# Designing a nanobody against archaeal 50S ribosomal protein L14e

The target is 50S ribosomal protein L14e, from Archaea.

Target sequence: MASIEVGRVCVKTAGREAGEKCVIIELIDENFVEVVGGSVKNRRCNISHLEPLEETLDVSGDVEAIKKDLESL

Starting nanobody, numbered sequentially along the chain: EVQLVESGGGLVQPGGSLRLSCAASGVTLTIRMVGWFRQAPGKGREFVATHVTRNGIVRTNYADSVKGRFTISRDNAGNSVYLQMNSLRAEDTAVYYCLFLLIRGSSLLNKKTYWGQGTQVTVSS

Folding the sequences together gives this model.
């Protein structure tokens, strides 16, 4: 079962970047998280605009390492 | 091969309604997300609406500019998506594109995104 958590791989479901993969790197509050992704330009994202996938990643590295891991999926 | 065919565009007066359809053929996998984007002359592609299905639960998202006027839906088989557009305005004039996204395939398949060829909507008196 996929849940909203740090390391969760998601697809954006709204906005200009809808359809793009990203990964959650920080939980901000009940409505917002911070994400990283290749073409995702906005790091703060509304949870209602994310569809969680089954995959998770280790997000302890720097942004470029995270992006590389995300693209390998 | 997945093929998408949009229809339902045309010329309509302000305040009018149109219903866009997008039919998919050649789909052998579960379609996780469907949506609509639009592009007005001289502008970038703009998000309009998405419809996401996970474990039988449906979630929809709309751009603020169309919320309350447009409704995205799917047929029972899930291979066709619709956009009901009511209370149309001149600023809704654009080419509308449907999008189909398969998120879960076989272990060797990744996310796949398919776009339609577009259908013109013109709102003018």
């Amino acid at each position: 079962m996929a849940s909203i958590e740090v390391g969760r791989v998601c697809v954006k479901t709204a906005g200009r970047e809808a359809g793009e993969k990203c990964v959650i790197i920080e939980l901000i509050d009940e409505n917002f998280v911070e994400v990283v992704g290749g073409s995702v330009k906005n790091r703060r994202c509304n949870i209602s605009h994310l569809e969680p996938l089954e995959e998770t990643l280790d997000v302890s590295g720097d942004v470029e390492a995270i992006k590389k891991d995300l693209e390998s999926l | 091969e997945v093929q998408l065919v949009e229809s339902g565009g045309g010329l309509v007066q302000p305040g009018g309604s149109l219903r866009l359809s997008c039919a998919a053929s050649g789909v052998t996998l579960t379609i996780r997300m469907v949506g609509w984007f639009r592009q007005a002359p001289g502008k970038g592609r703009e998000f309009v609406a998405t419809h996401v299905t996970r474990n039988g639960i449906v979630r929809t998202n709309y751009a603020d500019s169309v919320k309350g006027r447009f409704t995205i839906s799917r047929d029972n088989a899930g291979n066709s998506v619709y956009l009901q557009m009511n209370s149309l305005r001149a600023e809704d004039t654009a080419v509308y594109y449907c999008l189909f996204l398969l998120i879960r395939g076989s272990s060797l398949l990744n996310k796949k995104t398919y776009w339609g060829q577009g259908t013109q909507v013109t709102v003018s008196s």

All structures and binding outcomes described here are computed, not measured.

## 1. V52I and I103S

The first variant makes two replacements in the starting design, our initial baseline. In the binder, V52 of CDR2 packs against target T13 and E51, while I103 of CDR3 rests on target L53. Predicted binding is reduced, and no reliable pose emerges. Isoleucine may crowd position 52, or serine may give up useful nonpolar contact, but the pair cannot be separated.

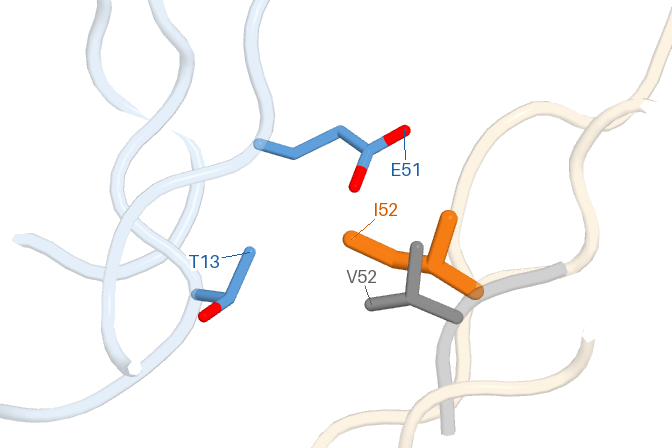
V52I beside target T13 and E51, with the old side chain gray, the new one orange and target residues blue. The close-ups each come from a single predicted structure, whose polar contacts are dashed; a bond that most other predictions lack is treated as absent in the text.

## 2. R59L

R59, in CDR2, forms a salt bridge with target E51 and a hydrogen bond to the backbone of target L50. With leucine here, predicted binding is essentially unchanged. L59 only grazes E51 and can make neither polar interaction, which suggests that both are dispensable.

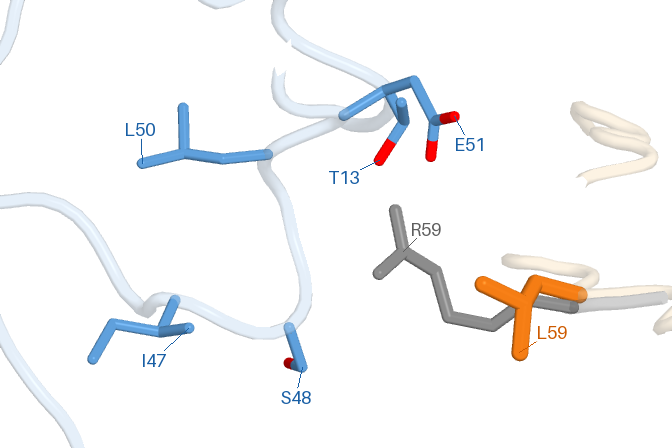
R59L with target S48, L50 and E51 nearby.

## 3. T50I and I103W

T50, in CDR2, packs against target T13 and hydrogen-bonds to its backbone, while binder I103 touches target L53. Enlarging both gives a much poorer predicted binder, with no dependable pose. Isoleucine lacks the threonine hydroxyl and tryptophan needs far more room than isoleucine, so either could be responsible.

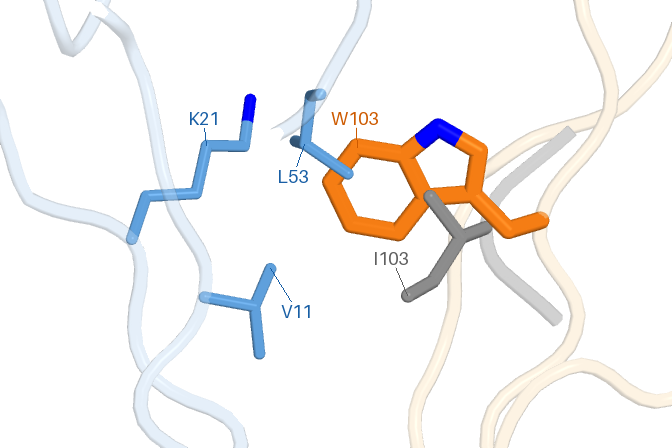
I103W near target V11, K21 and L53, with the variant overlaid on the earlier pose.

## 4. T50V

Valine keeps the shape of T50 but puts a methyl in place of the hydroxyl that bonds to the target T13 backbone. Predicted binding is sharply reduced, and the complex cannot be modelled with confidence. Because size hardly changes, the lost hydrogen bond is the likely cause.

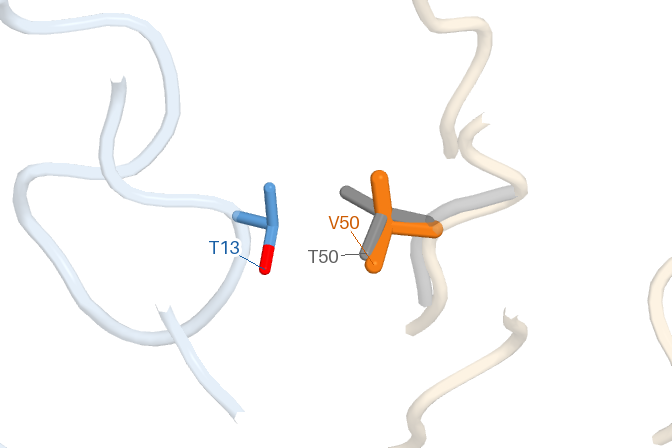
T50V beside target T13, overlaid on the earlier pose.

## 5. I103V

This replacement shortens the CDR3 side chain that rests on target L53 by one carbon. Predicted binding stays about the same. V103 has no lasting target contact, but binder F47 now packs against target A18 and binder L108 against target V9, perhaps compensating.

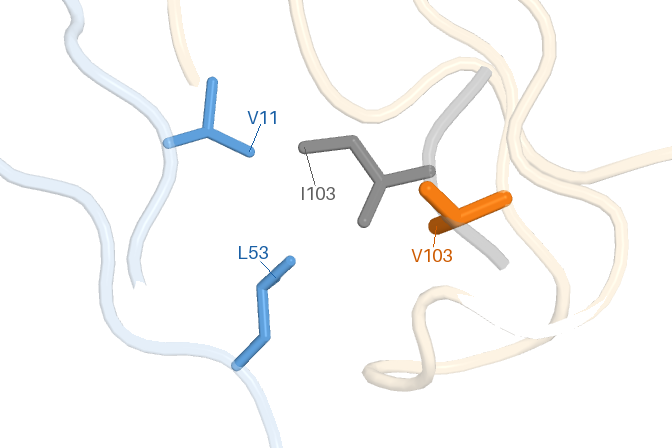
I103V with target V11 and L53.

## 6. R59H

Histidine, shorter and mostly uncharged, replaces the arginine that reaches target L50 and E51. Again, predicted binding is about level with the baseline. H59 makes no persistent contact; elsewhere, binder S106 meets target E54 and binder K111 stops packing on target K21. As with leucine, the interface seems to manage without this salt bridge.

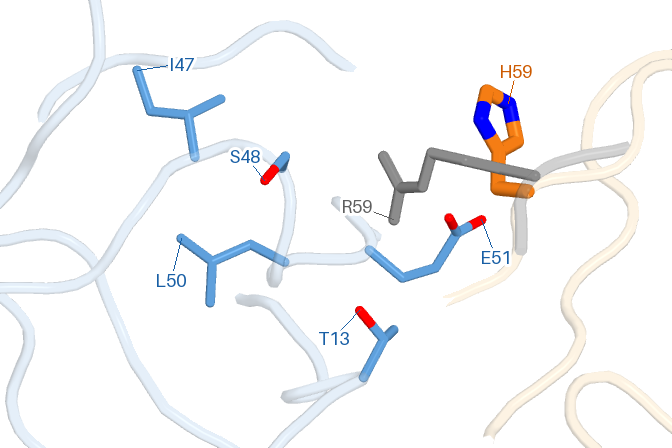
R59H near target S48, L50 and E51.

## 7. K111I

K111, in CDR3, hydrogen-bonds to the backbone of target G19 and lies against target K21. The isoleucine variant is a much better predicted binder and becomes the baseline.

I111 gives up the hydrogen bond but packs against both K21 and L53 of the target. Binder M33 also gains contact with target V11, and binder L109 with target E55. Isoleucine probably suits the nonpolar surface formed by L53 and the hydrocarbon stem of K21, and it removes a positive charge from beside that lysine.

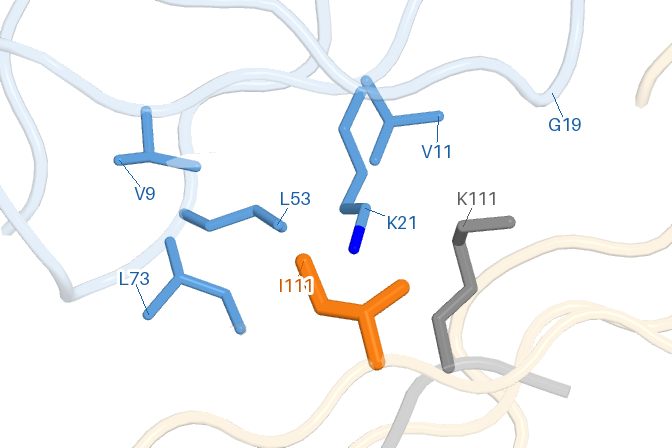
K111I among target V11, G19, K21 and L53.

## 8. T50I

On the baseline carrying I111, isoleucine alone now replaces T50, the hydrogen-bond partner of target T13. Predicted binding falls steeply, leaving no credible pose. Both valine and isoleucine lack the hydroxyl, which strengthens the inference that this position needs it.

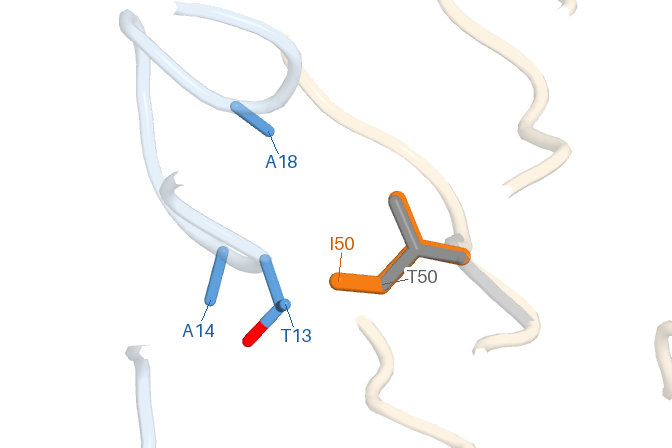
T50I near target T13, A14 and A18, overlaid on the earlier pose.

## 9. V52N

Binder V52 sits against target T13 and E51, and asparagine offers a polar side chain of similar size. This variant is a far poorer predicted binder, and its placement is uncertain. The site probably favors compact nonpolar packing, where an amide might shed water without finding hydrogen-bond partners.

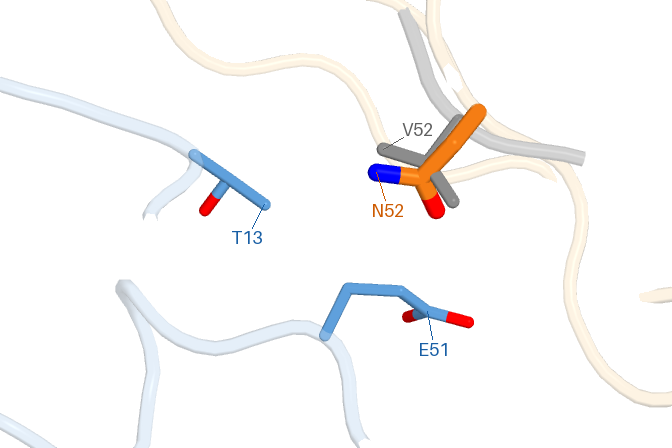
V52N beside target T13 and E51, overlaid on the earlier pose.

## 10. I103V

Valine returns to position 103, this time in a baseline where I103 has no stable target contact. Predicted binding is greatly reduced. V103 has none either, and binder R32 gains packing against target L53, so the contacts do not explain the drop. A replacement tolerated in one background can evidently be costly in another.

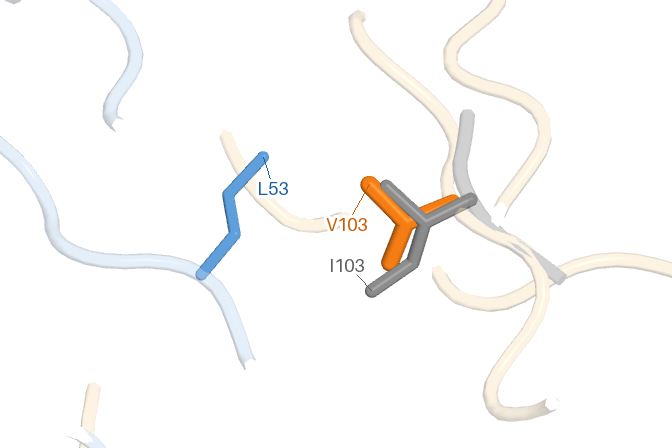
I103V near target L53.

## 11. R54H and L108H

R54, in CDR2, packs against target E51 and forms a salt bridge with it, whereas L108, in CDR3, makes no consistent target contact. With histidine at both positions, predicted binding is improved, and both replacements enter the baseline.

H54 hydrogen-bonds to target E54, while H108 only brushes target E55. Binder R32 adds a salt bridge to target E54, and the backbone of binder L109 bonds to target E55. Wider engagement of these acidic residues may explain the gain, though neither replacement can be credited alone.

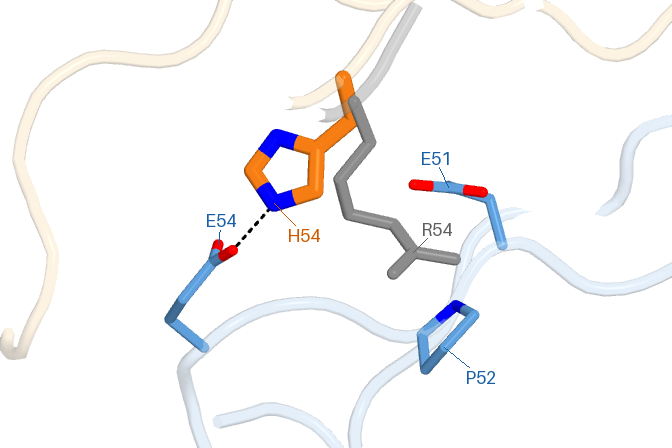
R54H with target E51, P52 and E54.

## 12. I111R

Arginine restores a positive charge where binder I111 packs against target K21 and L53. The result is a much poorer predicted binder with no trustworthy pose. Both lysine and arginine fare far worse than isoleucine, consistent with a nonpolar site that disfavors positive charge beside K21.

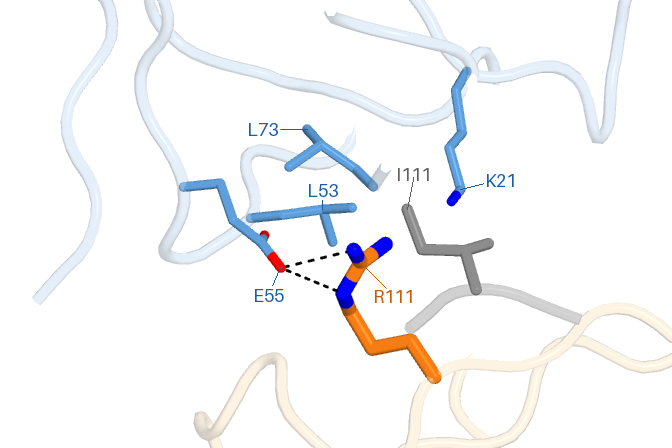
I111R among target K21, L53, E55 and L73.

## 13. L29G

L29, in CDR1, has no sustained contact with the target, and glycine removes its side chain. This variant is a better predicted binder and takes over as the baseline.

G29 also stays clear of the target, but CDR3 contacts shift. Binder I111 reaches target L73, binder T113 bonds to the target G19 backbone, and binder L109 leaves target L53. The effect appears indirect: glycine's flexibility may let the loops settle differently.

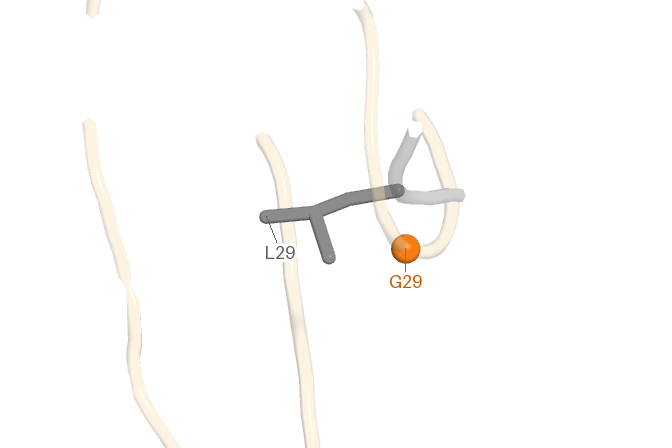
L29G, with no target residue close enough to be drawn.

## 14. R32V

R32, in CDR1, packs against target E51, forms salt bridges with target E51 and E54, and bonds to the target P52 backbone. Valine leaves predicted binding roughly unchanged. V32 holds no regular contact, and binder N61 loses its hydrogen bond to target T13. Binder H54, however, trades its bond to target E54 for one to E51 and packs against E51 and L53, possibly offsetting the losses.

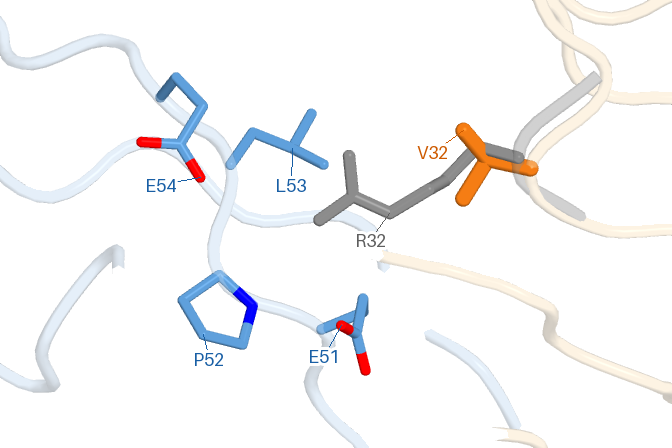
R32V near target E51, P52, L53 and E54.

## 15. R32Y and I111T

Tyrosine replaces the arginine that engages target E51, P52 and E54, and threonine replaces the isoleucine lying against target K21, L53 and L73. Predicted binding is reduced by a wide margin.

Y32 packs against target V11 and L53, but T111 retains only a faint contact with K21. Among other shifts, binder I103 loses target L53 and binder F47 loses target A18. Weaker nonpolar packing at 111 would fit the earlier variants, although tyrosine may also contribute.

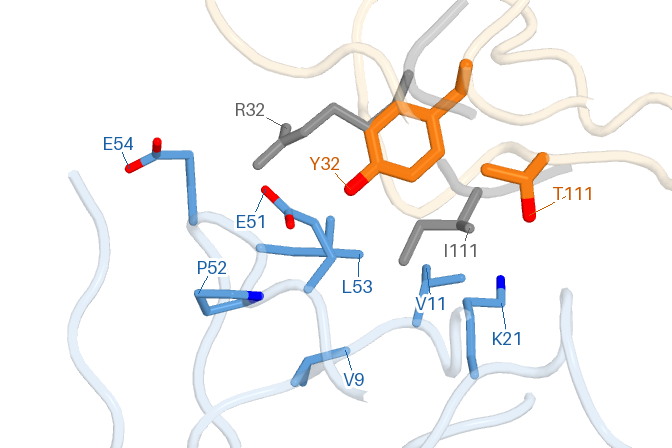
R32Y and I111T with target V11, K21, E51, L53 and E54.

## 16. L109I

L109, in CDR3, packs against target E54 and E55 and bonds to E55 through its own backbone. Its isomer isoleucine makes no appreciable difference to predicted binding, so the baseline stands. I109 packs against target L53 and E55 and keeps the backbone bond, which may explain the tolerance.

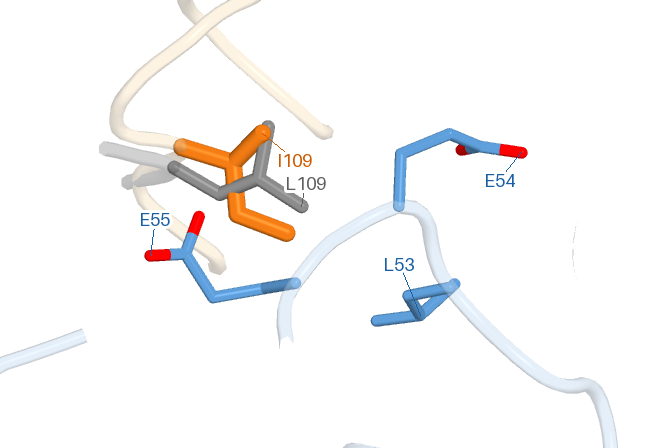
L109I beside target L53, E54 and E55.

## The resulting design

The best design is variant 13, carrying L29G, R54H, L108H and K111I. It is a far better predicted binder than the starting nanobody, and its interface is modelled with confidence.

Final sequence: EVQLVESGGGLVQPGGSLRLSCAASGVTGTIRMVGWFRQAPGKGREFVATHVTHNGIVRTNYADSVKGRFTISRDNAGNSVYLQMNSLRAEDTAVYYCLFLLIRGSSHLNIKTYWGQGTQVTVSS

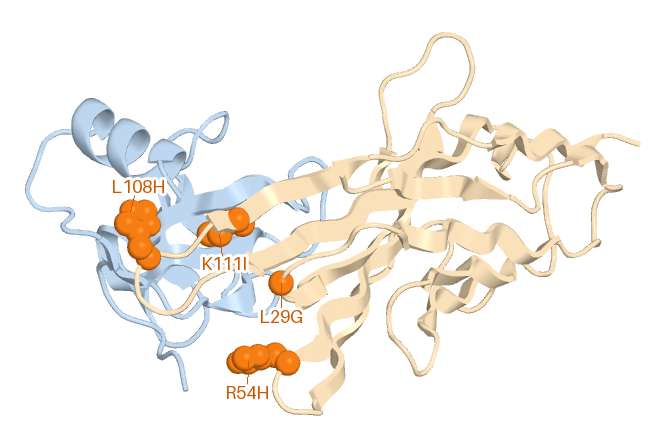
The whole final complex, with the target pale blue, the binder pale orange and side chains that differ from the start as orange spheres.

## What this target wants from a binder

At the target loop around T13, the predictions favor threonine at binder position 50, apparently for its hydroxyl, and a small nonpolar valine at 52. Binder M33, F37, F47 and L101 pack around this region too, though their importance is untested.

Against target K21, L53 and L73, the predictions favor a branched hydrophobic residue at binder position 111, where isoleucine gives the largest gain. Isoleucine is also the safer choice at 103, and either leucine or isoleucine suits 109.

The acidic stretch of target E51, E54 and E55 is more forgiving. The predictions favor histidines at binder positions 54 and 108, tested only together, while R32 and R59 can each lose their salt bridges at little cost. Away from the interface, they favor glycine over leucine at 29.

The binder choices to avoid, by these predictions, are nonpolar replacements of T50, asparagine at 52, positive charge at 111, and shortening I103 once I111 is present.